# Designing a nanobody against a HicA family toxin

How can a binder cover a surface that is both highly charged and partly greasy? This site, on a bacterial addiction module toxin of the HicA family, sets arginines, a lysine and an aspartate beside aliphatic and aromatic side chains. Covering it displaces water, so the binder must offer polar groups new partners while fitting closely against the rest.

Target sequence: MKYGELTKKLRRLGIEFRRQARGSHEIWWDPKRKLYTVIPNHPGKEIKRKTLAGILRDFGLKEDDLGRL

Starting nanobody (VHH): QVQLVESGGGVVQAGGSLRLSCAASGSVISTYDVAWYRQAPGNVRRLVAAIDRRDGSTNYEDSVRGRFTISRDNAENTVSLQMNSLKPEDTAIYYCNVNRFDDDTDFFFNSWGQGTQVTVSS

Modelled complex:
């Protein structure tokens, strides 16, 4: 899954870009639940499997939750 | 690394009470925002109650306000959720959470417990 697909799906769950951090890292958050994560923005590259799992875990999500979006 | 272990879940009749406990190891919970979340089947985790690390202020989901009380014990390194007047719609897996985000330093930390089942029968 690439950055563009992941972030599009997260927005449908109400998760938003908050701000740019160091390098390619971006702070994303769910304002209703006040949960945060860091997402690397590498256009055109697949997000590493462990990075994706960590992003989903930070929001208490599983890959199945994304499959419906 | 912070490890969180929930306990106190179980089956209870509607109108009953339960007290959930979350024991933390590997770090001091007073340095984090602490919270309880819950997840019913087919839903995402939703906030139940939280304590702000800085001023100790509490926040509750509207459906539990007045029935549930979050507390922490810094000496025991635990966070608890007292649940009174339980309803069938409170049935869920309850998760302990610690988190911290410092905008000024980009410090970020988030940890979840394994969850404890609470089932409220009518």
């Amino acid at each position: 899954m690439k950055y563009g697909e992941l972030t599009k799906k997260l927005r449908r769950l109400g998760i938003e870009f908050r701000r740019q951090a160091r390098g390619s890292h971006e702070i994303w958050w769910d304002p209703k639940r006040k949960l945060y994560t860091v997402i690397p923005n590498h256009p055109g590259k697949e997000i590493k499997r462990k990075t994706l799992a960590g992003i989903l875990r930070d929001f208490g999500l599983k890959e199945d939750d994304l499959g419906r979006l | 690394q912070v490890q969180l272990v929930e306990s106190g879940g179980g089956v209870v009749q509607a109108g009953g009470s339960l007290r959930l406990s979350c024991a933390a190891s590997g770090s001091v919970i007073s340095t984090y925002d602490v919270a309880w979340y819950r997840q019913a089947p087919g839903n995402v985790r939703r906030l139940v109650a939280a304590i702000d690390r800085r001023d100790g202020s509490t926040n509750y989901e509207d459906s539990v306000r007045g029935r549930f009380t979050i507390s922490r014990d810094n000496a025991e390194n635990t966070v608890s959720l007292q649940m009174n007047s339980l309803k069938p719609e409170d049935t869920a897996i309850y998760y302990c959470n610690v988190n911290r985000f410092d905008d000024d330093t980009d410090f970020f930390f988030n940890s979840w417990g394994q969850g404890t089942q609470v089932t409220v029968s009518s």

Residues are numbered sequentially along each chain, not by an antibody scheme. All structures and binding verdicts here are computed, and none has been checked by experiment.

In the starting model, the binder's third hypervariable loop, CDR3, lies against the target's strands and reaches a helix at Asp58. The binder's framework residues Tyr37, Val44, Arg45 and Trp112 meet the target around Arg33, Leu35, Arg57, Gly60 and Leu61. Each step changes the binder and is compared with the reference, the best design so far.

## Step 1

What happens when p.Asp103Ser and p.Asp106Gly remove two acids from CDR3?

Prediction: Affinity decreases sharply. In the reference, Asp103 forms salt bridges with the target's Arg18 and Arg19, plus a backbone hydrogen bond to Arg19, and Asp106 also pairs with Arg19. The variant has no reliable binding pose. Lost charge pairing is a likely cause, though the two changes cannot be separated.

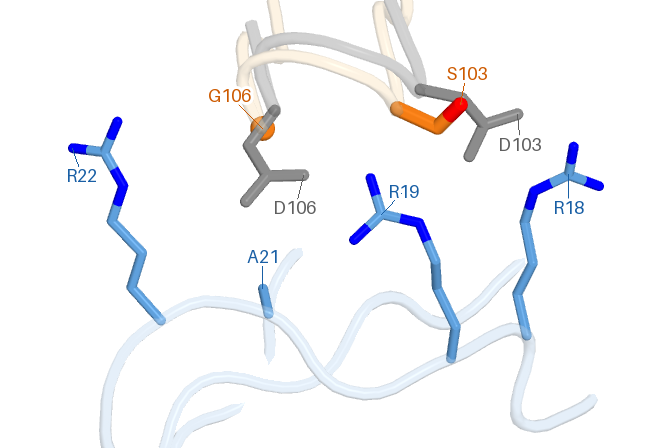
p.Asp103Ser and p.Asp106Gly laid onto the reference pose near target Arg18, Arg19, Ala21 and Arg22, with old side chains gray, new ones orange and target residues blue. Throughout, dashed lines are the polar contacts of just the one model drawn; the text goes by what most predictions agree on, which may be fewer bonds.

## Step 2

How does an aromatic side chain fare with p.Asp103Tyr?

Prediction: The change is severely damaging. Tyrosine can stack against arginine, but it is bulky and cannot form aspartate's salt bridges to the target's Arg18 and Arg19. No dependable pose emerges. This lone change suggests that Asp103 matters for its charge, its small size or both.

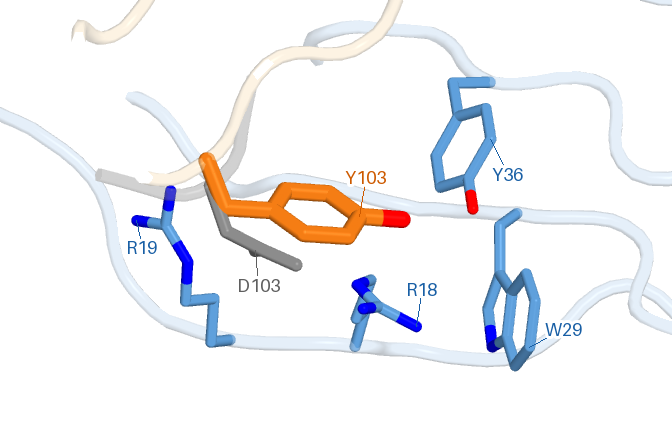
p.Asp103Tyr laid onto the reference pose, with target Arg18, Arg19, Trp29 and Tyr36.

## Step 3

What follows from combining p.Asp103Asn with p.Asn110Leu?

Prediction: Affinity falls steeply. Asparagine keeps the shape of Asp103 without its charge, while leucine removes the amide of Asn110, a residue that hydrogen-bonds to the backbone of the target's Asp58. Either loss could explain why the variant cannot be placed with confidence.

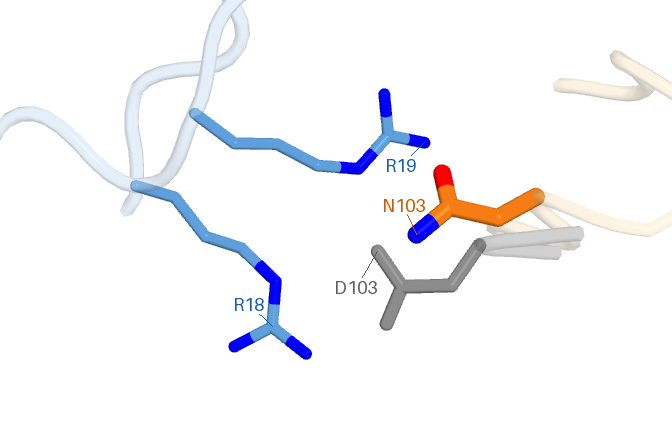
p.Asp103Asn laid onto the reference pose, with target Arg18 and Arg19.

## Step 4

What does the loop make of p.Phe101Trp with p.Asp103Gly?

Prediction: The pair is strongly damaging. Phe101 rests against the target's Ile27 and Tyr36, and tryptophan needs more room. Glycine removes the acid facing the target's arginines and loosens the backbone. With no trustworthy pose and Asp103 also gone, this says little about tryptophan itself.

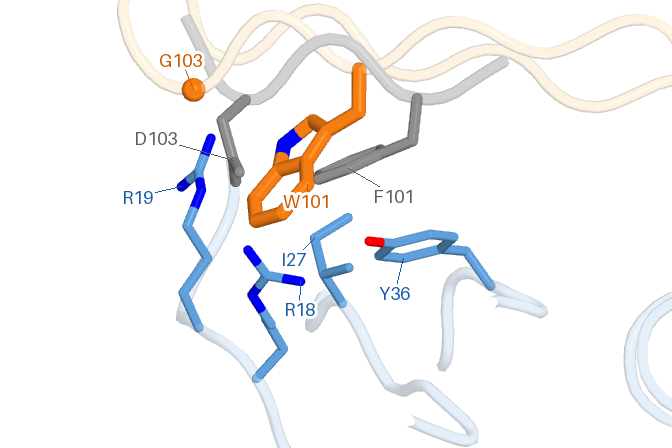
p.Phe101Trp and p.Asp103Gly, with target Arg18, Arg19, Ile27 and Tyr36.

## Step 5

What does a positive charge do in p.Asn110Lys?

Prediction: A large decrease in affinity follows. Lysine might seem a natural partner for the target's Asp58, but Asn110 bonds to that residue's backbone, and the variant finds no convincing pose. A long, flexible cation probably cannot reproduce the short amide's geometry, and the target is already rich in positive charge.

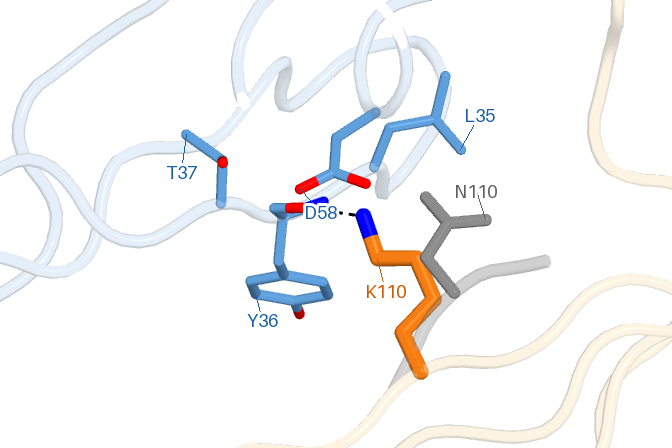
p.Asn110Lys, with target Leu35, Tyr36, Thr37 and Asp58.

## Step 6

How do the longer side chains of p.Asp103Glu and p.Asn110Arg fare?

Prediction: Together they are very damaging, and the pose becomes uncertain. Glutamate keeps the charge that faces the target's Arg18 and Arg19 but carries it one carbon farther out. Arginine, like lysine, replaces the amide near the target's Asp58 with a long cation. Either could be responsible.

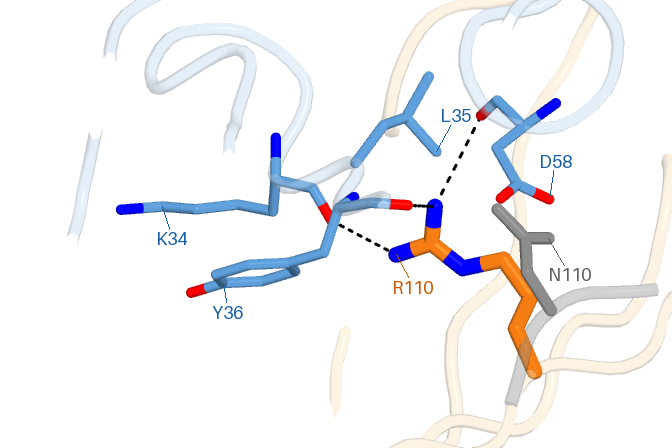
p.Asn110Arg, with target Lys34, Leu35, Tyr36 and Asp58.

## Step 7

What comes of p.Asn97Tyr together with p.Phe101Val?

Prediction: Affinity decreases, though less than in the preceding steps. Asn97 only grazes the target's Leu35, and tyrosine adds a ring and a hydroxyl there. Valine may be too short to reach the target's Ile27 and Tyr36 as Phe101 does. Without a reliable pose, neither change can be singled out.

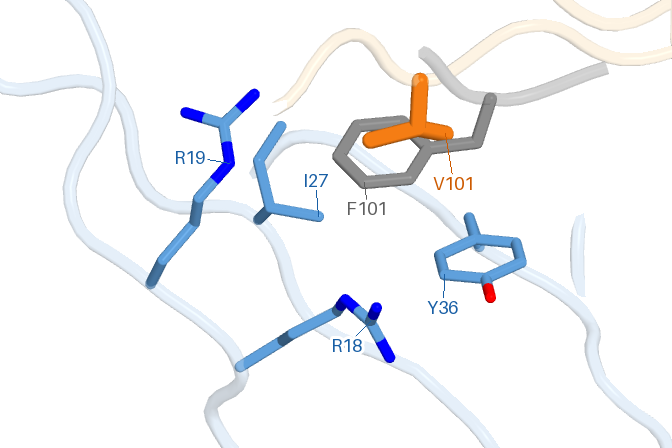
p.Phe101Val, with target Arg18, Arg19, Ile27 and Tyr36.

## Step 8

What difference does one hydroxyl make in p.Phe108Tyr?

Prediction: It is highly damaging. Phe108 lies against the target's Tyr36, Thr37 and Asp58, whereas the tyrosine variant has no credible pose. The ring may sit too snugly to accept an extra atom, or the hydroxyl may be buried without a hydrogen-bond partner.

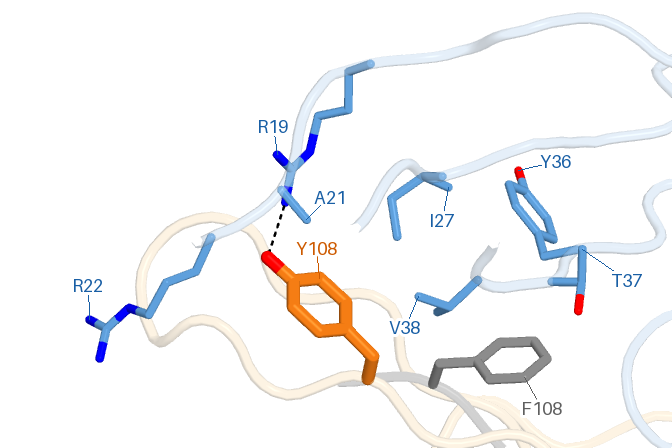
p.Phe108Tyr, with target Arg19, Ala21, Arg22, Ile27, Tyr36, Thr37 and Val38.

## Step 9

How does a more acidic loop behave, with p.Asp103Glu and p.Phe108Asp?

Prediction: Affinity drops heavily, and no pose is well supported. Aspartate at 108 removes the ring and puts negative charge near the target's own Asp58, while glutamate lengthens the acid at 103. Their shares are unknown, but extra negative charge is evidently no guarantee against a basic target.

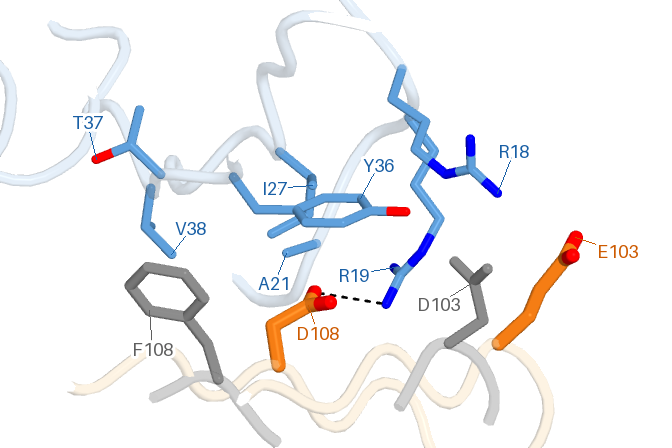
p.Phe108Asp and p.Asp103Glu, with target Arg18, Arg19, Ala21, Ile27, Tyr36, Thr37 and Val38.

## Step 10

What happens when p.Asp106Asn swaps an acid for its amide?

Prediction: The swap is damaging, though not among the most severe. Asp106 forms a salt bridge with the target's Arg19, and the variant has no settled pose. Because asparagine is almost the same size, the result points to the charge itself.

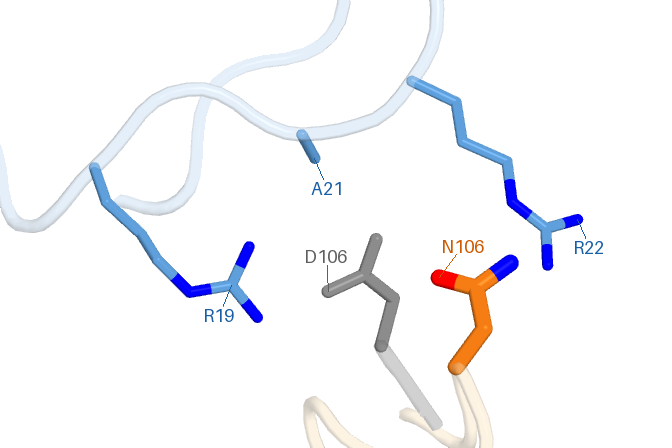
p.Asp106Asn laid onto the reference pose, with target Arg19, Ala21 and Arg22.

## Step 11

How does an aliphatic side chain compare with a ring in p.Phe101Leu?

Prediction: Affinity increases. Leu101 keeps the contacts with the target's Ile27 and Tyr36 and also touches Arg18. Leucine may fit this patch more comfortably than a rigid ring while reaching farther than valine.

The framework shifts too. Binder Tyr37 gains a hydrogen bond to the backbone of target Lys34, and binder Gln39 touches target Gly60 and bonds to its backbone. Binder Tyr37 and Arg45 lose contacts with target Arg33, and binder Val44 leaves target Leu61. The benefit may therefore be partly indirect. The Leu101 design becomes the reference.

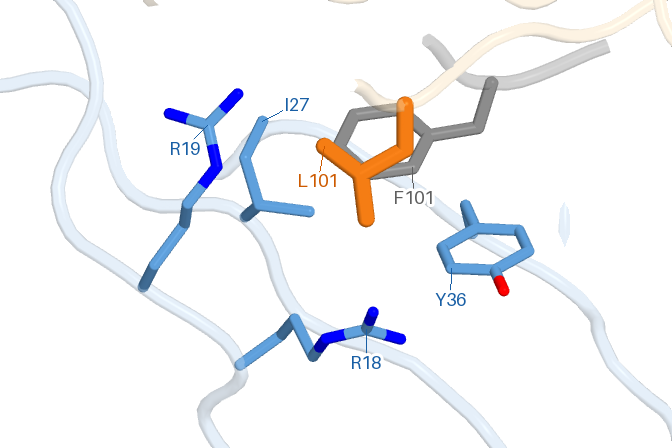
p.Phe101Leu, with target Arg18, Arg19, Ile27 and Tyr36.

## Step 12

What is the effect of two serines, p.Asn99Ser and p.Asn110Ser?

Prediction: They are severely damaging and leave the pose undetermined. Asn99 has no lasting target contact, while in this reference Asn110 hydrogen-bonds to the backbone of the target's Tyr36. Serine may be too short for that bond, although Asn99 could also help shape the loop.

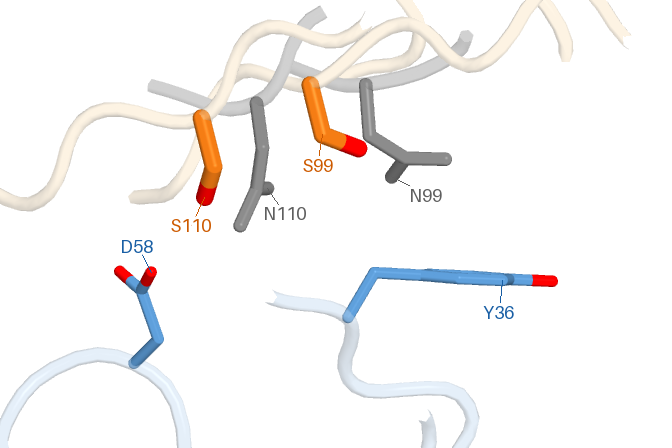
p.Asn110Ser and p.Asn99Ser, with target Tyr36 and Asp58.

## Step 13

Where do p.Leu101Val and p.Asn110His take the design?

Prediction: Affinity decreases greatly. Valine shortens the side chain lying against the target's Arg18, Ile27 and Tyr36. Histidine can form hydrogen bonds, but its ring may not meet the backbone of the target's Tyr36 as asparagine does. No reliable pose shows which matters more.

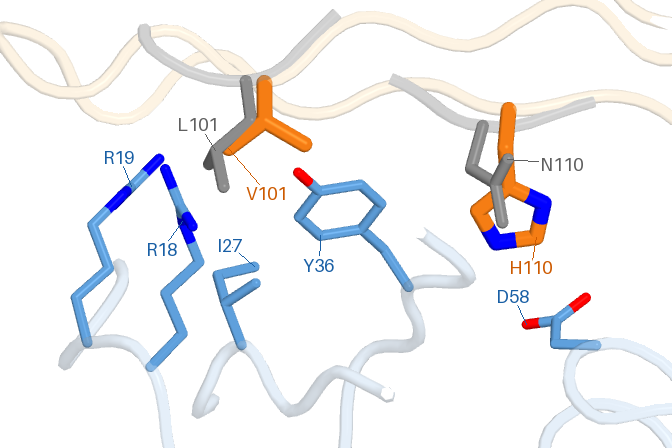
p.Leu101Val and p.Asn110His, with target Arg18, Arg19, Ile27, Tyr36 and Asp58.

## Step 14

What results from p.Asn97Phe with p.Thr105Ser?

Prediction: The pair is advantageous. Asn97 has no persistent target contact in the reference, whereas Phe97 settles against the target's Leu35, a natural nonpolar partner. Ser105 keeps threonine's backbone hydrogen bond to the target's Arg19. The new packing is a plausible explanation, but neither change is tested alone.

Elsewhere, binder Asp106 gains a hydrogen bond to the backbone of target Arg22, and binder Phe108 regains contact with target Asp58. Binder Arg45 recovers its backbone bond to target Arg33 but loses a bond to target Arg57, and binder Gln39 lets go of target Gly60. This design, with Phe97, Leu101 and Ser105, becomes the reference.

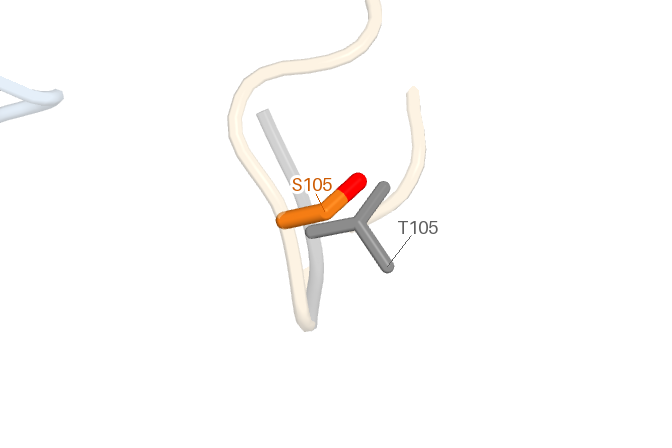
p.Thr105Ser, with the earlier binder laid onto the new pose and no target residue close enough to be drawn.

## Step 15

How does p.Asn59Ile in CDR2 combine with p.Asp106Tyr?

Prediction: Affinity falls sharply, with no dependable pose. Asn59 only brushes the target's Lys34. Asp106 now lies against the target's Ala21 and Arg22, forming a salt bridge with Arg22 and a hydrogen bond to its backbone. Tyrosine thus replaces the better-connected residue, making it the likelier cause.

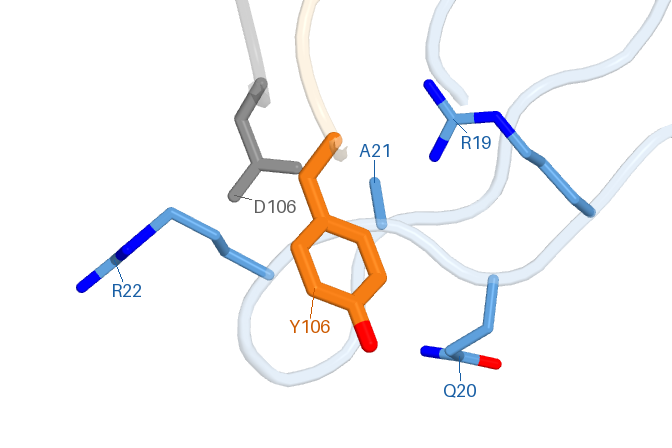
p.Asp106Tyr, with target Arg19, Gln20, Ala21 and Arg22.

## Step 16

What does p.Asp106Tyr do on its own?

Prediction: It is strongly damaging, and again the binder cannot be placed reliably. The change at 59 is therefore not needed for the loss. As with asparagine, the missing negative charge probably matters, and the ring may also crowd the target's Ala21 and Arg22.

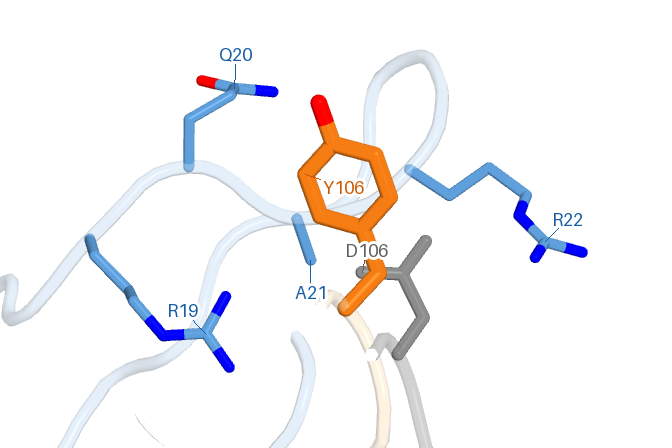
p.Asp106Tyr, with target Arg19, Gln20, Ala21 and Arg22.

## Step 17

What about p.Phe97Leu and p.Asp103Glu, which each keep the side chain's general character?

Prediction: Affinity decreases greatly, although a pose remains. Leu97 scarcely reaches the target's Leu35, and Glu103 pairs with the target's Arg18 but no longer with Arg19. Binder Val44 also loses contact with target Arg33. Binder Leu101 gains contact with target Arg18 and binder Asn110 bonds to the backbone of target Tyr36, without making up the loss. Side-chain reach seems to matter, though the two changes remain entangled.

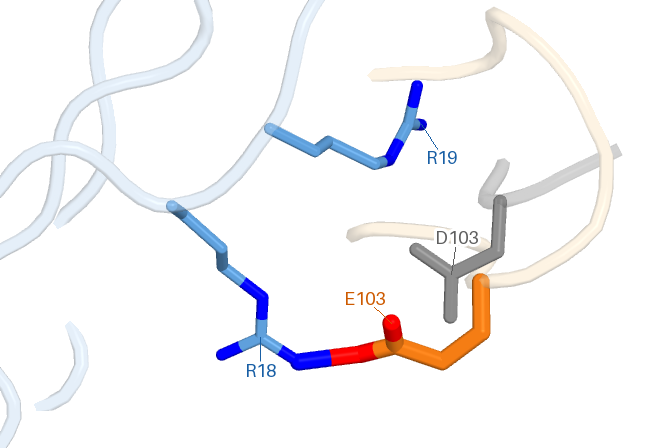
p.Asp103Glu, with target Arg18 and Arg19.

## Step 18

How do the smaller residues of p.Asn99Gly and p.Asp106Ser fare?

Prediction: The combination is very damaging, and no convincing pose emerges. Serine cannot form the salt bridge that Asp106 makes with the target's Arg22, consistent with the other replacements here. Asn99 makes only faint contact with the target's Tyr36, but glycine could also loosen the loop.

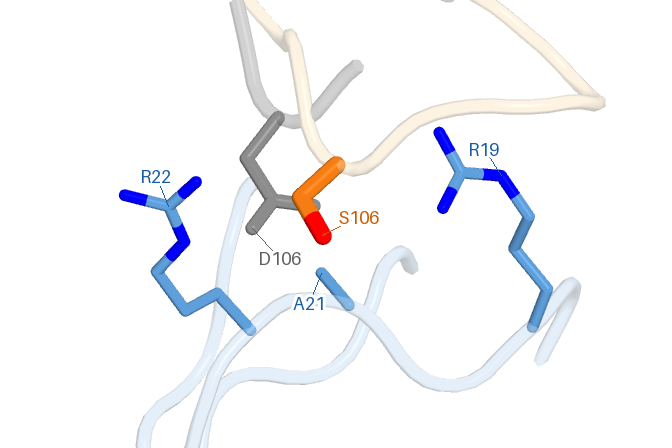
p.Asp106Ser, with target Arg19, Ala21 and Arg22.

## The resulting design

The best design comes from step 14 and carries p.Asn97Phe, p.Phe101Leu and p.Thr105Ser. It is predicted to bind far better than the start, although confidence in its modelled interface is only moderate.

Final sequence: QVQLVESGGGVVQAGGSLRLSCAASGSVISTYDVAWYRQAPGNVRRLVAAIDRRDGSTNYEDSVRGRFTISRDNAENTVSLQMNSLKPEDTAIYYCFVNRLDDDSDFFFNSWGQGTQVTVSS

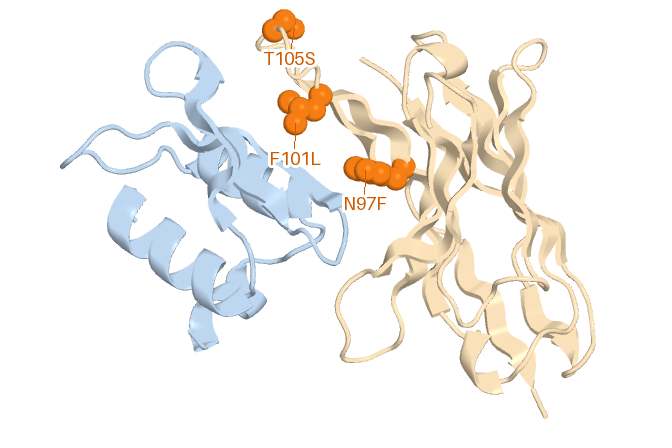
The whole final complex, with the target pale blue, the binder pale orange and side chains that differ from the start as orange spheres.

## What this target wants from a binder

The predictions favor short acids facing the target's arginines: Asp103 for Arg18 and Arg19, and Asp106 for Arg22. The backbones of binder Asp102 and Ser105 add hydrogen bonds to target Arg19.

They also favor closely fitted nonpolar side chains: Leu101 against the target's Ile27 and Tyr36, and Phe108 against its Tyr36, Thr37, Val38 and Asp58. Phe97 against the target's Leu35 looks useful, though its benefit is seen only together with Ser105.

At binder position 110, they favor asparagine, a compact amide that hydrogen-bonds to the target's Asp58 in the final model. Framework residues Tyr37, Val44, Arg45 and Trp112 cover the target's Arg33, Leu35, Arg57 and Gly60, but are never varied.

The clearest things to avoid, each predicted to be damaging on its own, are tyrosine at 103, 106 or 108, asparagine at 106 and lysine at 110. Glutamate at 103 and valine at 101 also look unpromising, though they appear only alongside other changes.